# Minibinder substitutions against a Psittacicella HTH arsR-type domain-containing protein

The target is an HTH arsR-type domain-containing protein from Psittacicella.

Target sequence: MDIAKFSEIASALANENRVKIMSFIAEHGEQCAQGLLEHFHFSQPTMSQHIRVLRQSQLLIMRKEGRWQFFAINTALLNEFNAFIKTRMIDPISLEDLNPAFVNRLKFDYQKKSK

Starting binder sequence: GLEPILEEAFELANFLKPEDAKKLFEKLDRAEDASKNAPELLRARIREAISVAREIIRKLEAKGPKYKDWADNLKKVIAKLEAYLRNN

Predicted starting complex, target first:
């Protein structure tokens, strides 16, 4: 995942109602458009626009069964998004994956500094 | 052309209760098939789809103002289908 894709996903989630939609689908599983509309009490145009934004960012995956549309969480994308935060913002030491001896030396050096 | 209008109608129908959605899908599918395979039937199939959509609009409007935006979007699709019939 690159910075541009990360920013696109963050922008799609920068709306309280879209976060609530994602949480609902995560909790209750795959949903059709009518089911989402009934639960959230949004107007149809508003719900349609939220679904469009979430689909364009690929946060929702759409499955067709004939003309029926069903929406599910893109868990692989969310895992990549979470990993980006972890490796780029929380723990930016990627060398841990390459050389355990280097990681141990970095931890030792930081302990000396803080003591 | 007709295909974008039908696709918009299919997408709107997915927000309807399953019973109503199924009726509209059936008529829209018949219109799409006629556009490809039986042009002489196309106008009749479009009118059938419009008739079902108007019945659904009456149901939505009867439920109260919360459903007005749904009905209005379906009316817009009907208007596009009616314009298609006038121009073709």
């Amino acid at each position: 995942m690159d910075i541009a894709k990360f920013s696109e996903i963050a922008s799609a989630l920068a709306n309280e109602n879209r976060v609530k939609i994602m949480s609902f689908i995560a909790e209750h599983g795959e949903q059709c458009a009518q089911g989402l509309l009934e639960h959230f009490h949004f107007s149809q145009p508003t719900m349609s626009q939220h679904i469009r934004v979430l689909r364009q960012s690929q946060l929702l995956i759409m499955r067709k069964e004939g003309r029926w549309q069903f929406f599910a969480i893109n868990t692989a994308l969310l895992n990549e998004f979470n990993a980006f935060i972890k490796t780029r913002m929380i723990d930016p030491i990627s060398l841990e994956d390459l050389n355990p001896a280097f990681v141990n030396r970095l931890k030792f050096d930081y302990q000396k500094k803080s003591k | 052309g007709l295909e974008p209008i039908l696709e918009e109608a299919f997408e709107l129908a997915n927000f309807l209760k399953p019973e109503d959605a199924k009726k509209l899908f059936e008529k829209l599918d018949r219109a799409e098939d006629a556009s490809k395979n039986a042009p002489e039937l196309l106008r009749a199939r479009i009118r059938e789809a419009i008739s079902v959509a108007r019945e659904i609009i009456r149901k939505l409007e009867a439920k109260g103002p919360k459903y007005k935006d749904w009905a209005d979007n379906l009316k817009k699709v009907i208007a596009k289908l009616e314009a298609y019939l006038r121009n073709n």

All structures and binding outcomes described here are computed, and none is an experimental measurement.

## Binder helix 2 and the target's R67

Design 1 introduces F25M and comes out behind the starting binder in the prediction. In helix 2 of the binder, F25 lies against the target's R67 and W68, whereas the methionine variant cannot be placed reliably on the target. A flat ring probably suits the arginine and tryptophan surfaces better than a flexible chain does. The starting binder remains the running best.

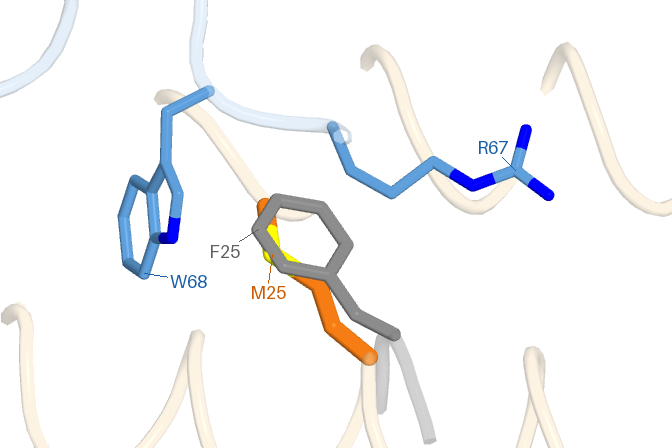
F25M beside the target's R67 and W68, with the old side chain in gray, the new one in orange and target residues in blue. Throughout, dashed lines are the polar contacts of just the one model drawn; the text follows the consensus of the predictions, so the two can differ.

With D29P, design 2 shows a large decrease in predicted affinity. D29, one helical turn beyond F25, rests against the target's R67 and forms a salt bridge with it. Proline removes the charge and a backbone hydrogen-bond donor within the helix. Either loss could explain the uncertain binding mode, and the substitution is dropped.

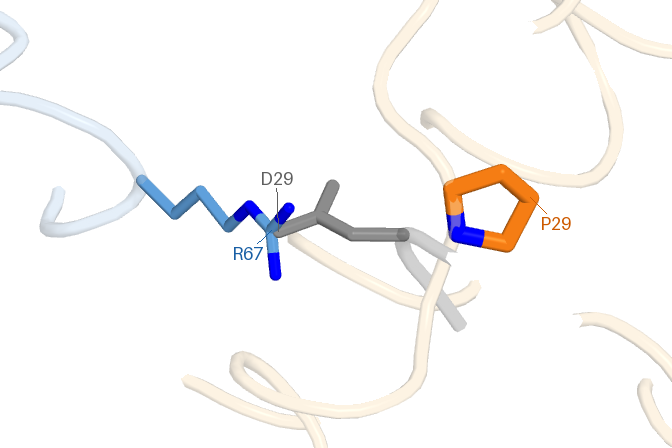
D29P near the target's R67.

## The binder's F15 region and the target's W68

Design 3 combines F15L + K66L + D69F, and the modelled interaction gets much weaker. F15, in binder helix 1, fills a site lined by the target's A33, L37, Q44, M47, S48 and I51. In binder helix 4, K66 meets the target's H41 and D69 meets its P45. The variant has no dependable placement, and this design alone cannot assign the loss to one substitution. None is kept.

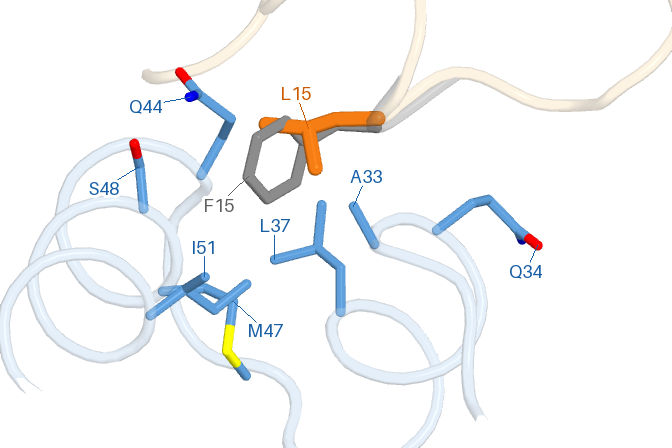
F15L, laid onto the earlier design's pose, among the target's A33, Q34, L37, Q44, M47, S48 and I51.

K22N, in design 4, is computed to be favorable. The lysine in binder helix 2 only grazes the target's W68, while asparagine forms a hydrogen bond with it. The short amide appears to add a well-positioned polar contact to a tryptophan already flanked by the binder's N14, A21 and F25. Design 4 becomes the running best.

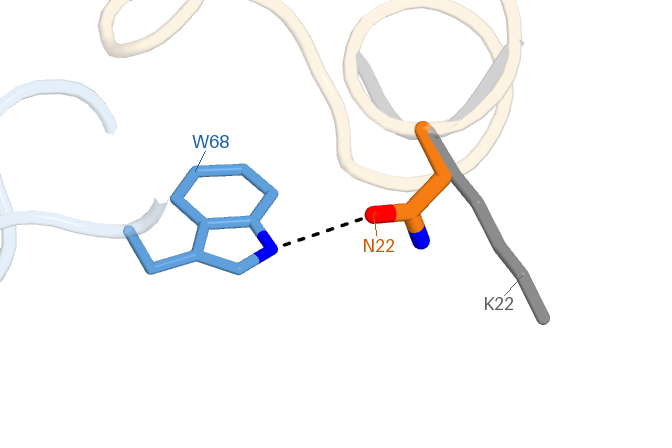
K22N next to the target's W68.

For design 5, F10E + F15Q + L16E, the predicted effect is strongly negative. In the running best, F10 leans on the target's R67, F15 occupies its partly hydrophobic site, and L16, in the loop after helix 1, brushes the target's Q34 and W68. Making all three polar leaves the complex poorly defined, plausibly through lost nonpolar burial, although their separate effects are unknown.

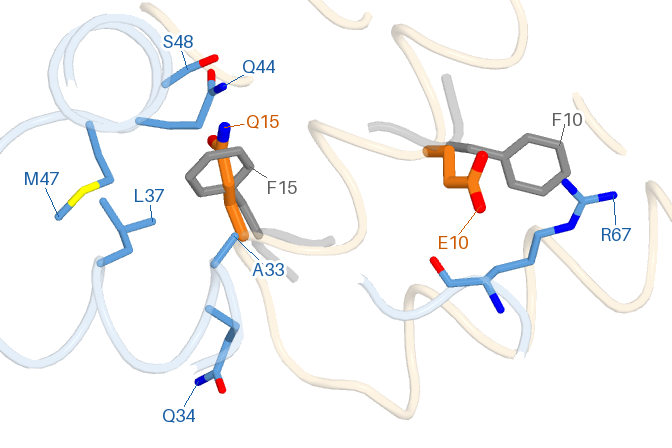
F15Q and F10E, laid onto the earlier design's pose, with the target's A33, Q34, L37, Q44, M47, S48 and R67.

## The binder's first loop and its flanking helices

Design 6 carries K17P, and predicted affinity is essentially unchanged. K17, in the binder loop, forms a salt bridge with the target's E38; proline gives this up and makes only slight contact with the target's Q34. The bridge may contribute little, or a stiffer loop may offset its loss. Design 4 stays the running best.

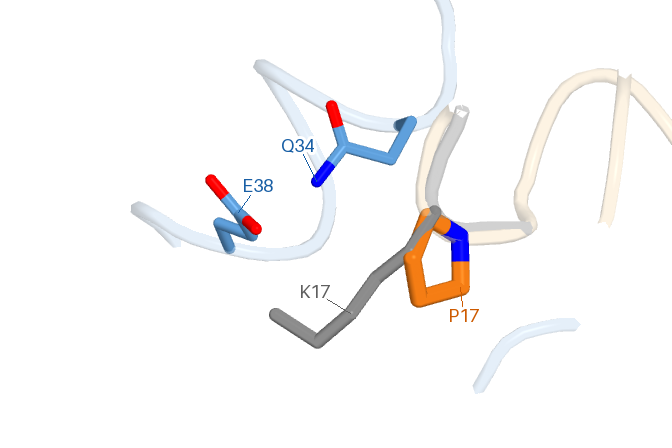
K17P with the target's Q34 and E38.

D29Y puts design 7 far behind in the prediction. The aspartate's salt bridge to the target's R67 is no longer possible, and the model settles on no clear arrangement of the two proteins. Tyrosine fits a helix much more readily than proline, so the similar outcomes suggest that the small, negatively charged side chain itself matters here.

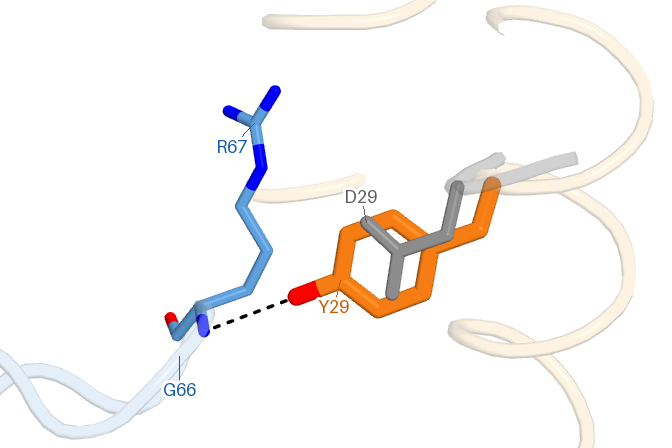
D29Y beside the target's G66 and R67.

In design 8, F25D + E32F + K66I is computed to be highly unfavorable. It removes the F25 ring from the target's R67 and W68, and the E32 salt bridge from the same arginine. It also replaces K66, which in the running best lightly contacts the target's L37, H41, F42 and S43. The variant's position on the target is uncertain. Losing F25 is a plausible contributor, given design 1, but is not isolated here.

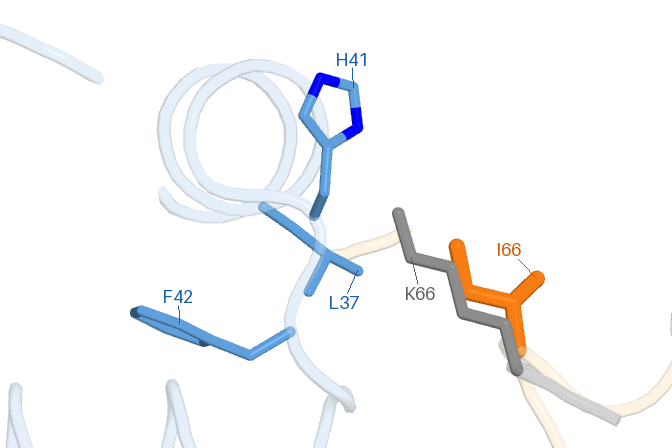
K66I, laid onto the earlier design's pose, near the target's L37, H41 and F42.

Design 9 makes F15L alone, and predicted affinity decreases sharply. Phenylalanine reaches from the target's A33 and L37 across to Q44, M47, S48 and I51, whereas the leucine variant has no reliable docking geometry. Leucine is hydrophobic too, so the site seems to need the ring's size and shape. This substitution could by itself account for the result of design 3.

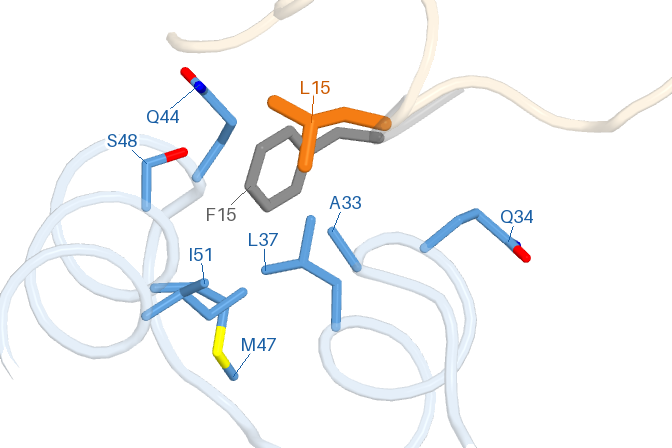
F15L among the target's A33, Q34, L37, Q44, M47, S48 and I51.

The modelled interaction gets far weaker with L16V + D29S + D69P, design 10. Valine shortens a loop residue that skims the target's Q34 and W68, serine removes the D29 salt bridge to R67, and proline enters binder helix 4 opposite the target's P45. No convincing complex emerges. The result agrees with the other D29 variants, though a distorted helix 4 could also contribute.

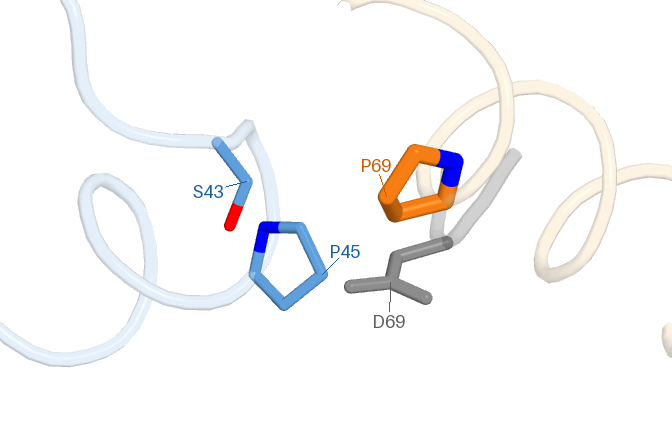
D69P opposite the target's S43 and P45.

## Polar positions around the interface

E11D, in design 11, has a roughly neutral predicted effect. E11, in binder helix 1, makes no persistent target contact, while the shorter aspartate forms a hydrogen bond with the target's Q69. The added bond brings no clear benefit, perhaps because water serves these polar groups equally well. The substitution is not carried forward.

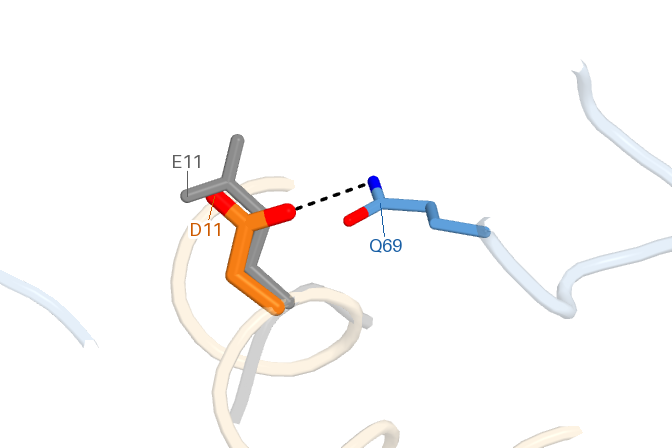
E11D near the target's Q69.

Design 12, with N73V, comes out level with the running best in the prediction. N73, in binder helix 4, forms a hydrogen bond with the target's Q44, and valine instead sits against the neighboring P45. A polar contact appears to be exchanged for a nonpolar one of similar value, and asparagine is retained.

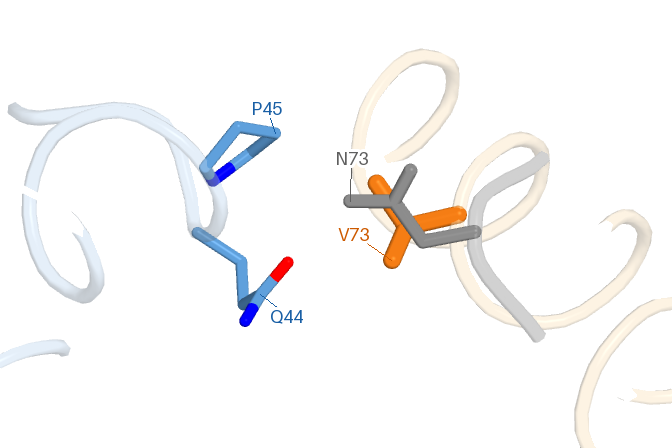
N73V with the target's Q44 and P45.

L12Y + L16A + N73I gives design 13 a strongly negative predicted effect. Beforehand, the binder's L12 lies at the fringe of the target's Q44, L16 at the fringe of Q34 and W68, and N73 bonds to Q44. Afterwards, the binding mode is unresolved. Since valine is tolerated at position 73, losing that bond is unlikely to be the whole cause. Crowding by the larger residues or poorer support around F15 is possible, but the contacts do not decide the matter.

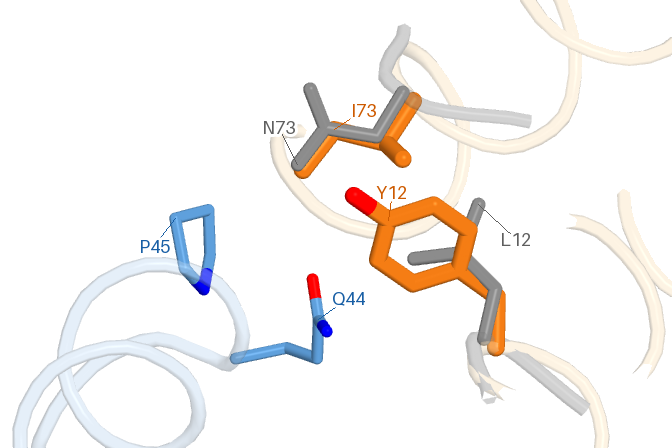
N73I and L12Y near the target's Q44 and P45.

Predicted affinity holds about steady in design 14, E32Y. The helix 2 glutamate's salt bridge with the target's R67 gives way to a glancing tyrosine contact, and the bridge between the binder's K17 and the target's E38 also disappears. Of the acidic residues facing R67, E32 thus seems much more replaceable than D29. Design 4 remains the running best.

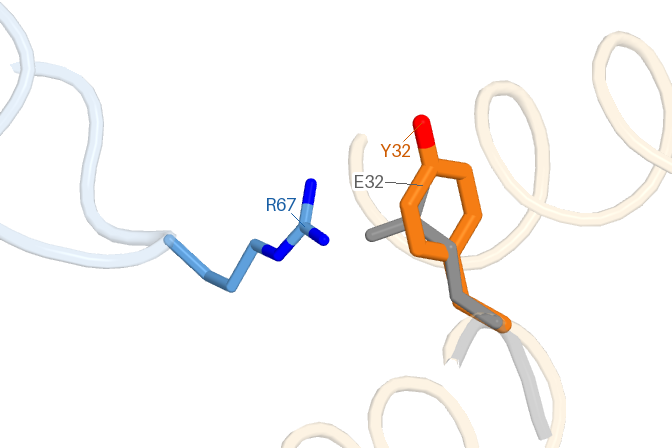
E32Y beside the target's R67.

## Binder helix 4 and the W68 face

Design 15, L12N + N22W + W70N, falls well behind the running best in the prediction, by a large margin. The binder's L12 and W70 both border the target's Q44, L12 only marginally, and both become small polar residues. N22, which bonds to the target's W68, becomes a bulky tryptophan. The model cannot place this variant with confidence; lost nonpolar surface and crowding at W68 are both possible causes.

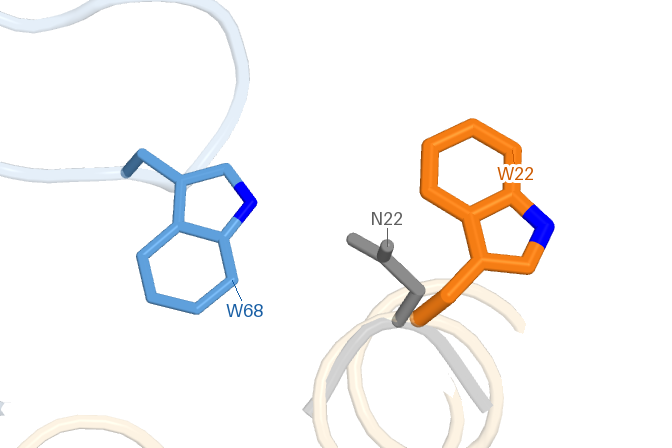
N22W, laid onto the earlier design's pose, next to the target's W68.

With K17P + D69L + W70L, design 16 shows a large increase in predicted affinity. P17 again trades the salt bridge with the target's E38 for a faint contact with Q34. In helix 4, L69 takes over the contact with the target's P45, and L70 the contact with Q44. Elsewhere, the binder's Y67 now meets the target's L37, while F15 loses touch with I51.

Because K17P alone is neutral, the gain probably involves the leucines, although neither is tested separately. Leucine offers P45 a nonpolar partner in place of a charge, and the smaller residue at position 70 may let helix 4 sit closer. All three substitutions are carried forward, making design 16 the running best.

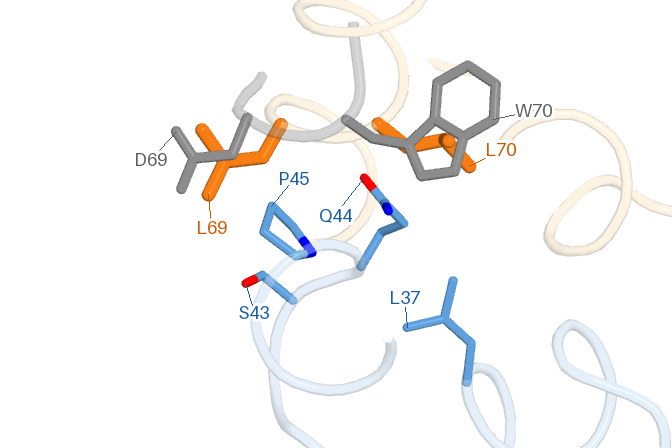
D69L and W70L with the target's L37, S43, Q44 and P45.

In design 17, F10Y + A21Y + Y67I has a large negative predicted effect. It adds a hydroxyl to the binder ring beside the target's R67, enlarges the alanine that abuts W68, and removes the tyrosine resting on L37. No stable placement is predicted. A tyrosine at position 21 may not fit so close to W68, but the three effects cannot be separated, and none of the substitutions is kept.

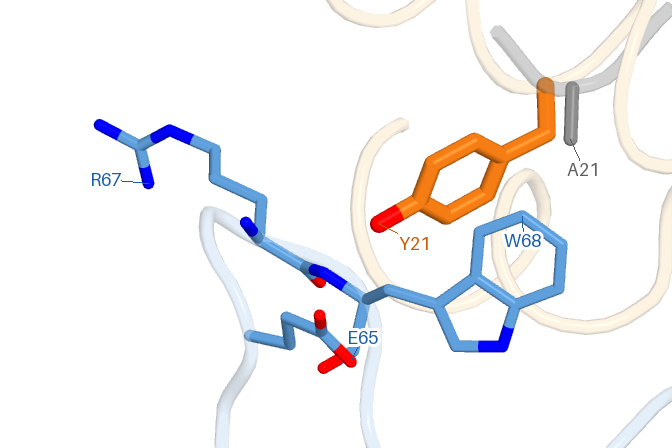
A21Y near the target's E65, R67 and W68.

## The complete interface

The best binder overall is design 16, which carries K17P + K22N + D69L + W70L. It comes out far ahead of the starting binder in the prediction, with a confidently modelled interface.

Final binder sequence: GLEPILEEAFELANFLPPEDANKLFEKLDRAEDASKNAPELLRARIREAISVAREIIRKLEAKGPKYKLLADNLKKVIAKLEAYLRNN

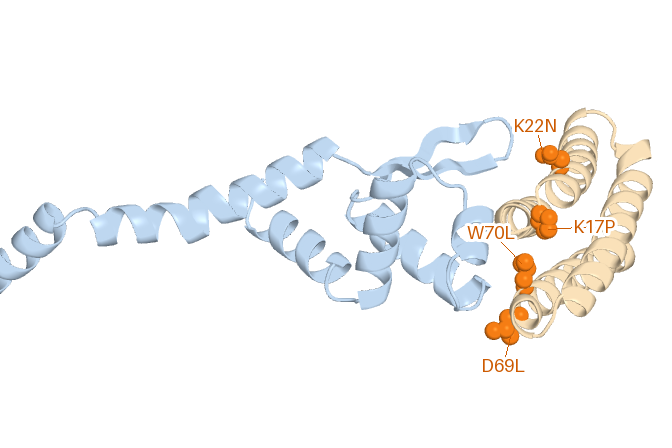
The whole final complex, with the target in pale blue, the binder in pale orange and side chains that differ from the start as orange spheres.

The predictions favor phenylalanine at binder position 15, filling the site formed by the target's A33, L37, Q44, M47 and S48. Beside it, the binder's N14 forms a backbone-to-backbone hydrogen bond with the target's Q34 and further bonds to the backbone of R67 and Q69. N14 is never varied, so its importance is inferred from these contacts alone.

Around the target's R67 and W68, the predictions favor an aromatic ring at binder position 25, aspartate at 29 and asparagine at 22. The binder's F10 and the small A21 complete this patch, though neither is tested singly.

Along helix 4, the favored combination has leucines at positions 69 and 70 against the target's P45 and Q44. It is accompanied by Y67 on the target's L37 and by K66, which now bonds to the backbone of L37, E38 and F40. Binder positions 11, 17, 32 and 73 each tolerate the single substitution tried, so their salt bridges and hydrogen bonds appear optional.

The predictions argue against replacing F15 or F25 with an aliphatic chain and against removing the charge at D29. More tentatively, from combined substitutions, they disfavor bulky residues facing the target's W68, proline within helix 4, and polar replacements for the binder's nonpolar interface residues.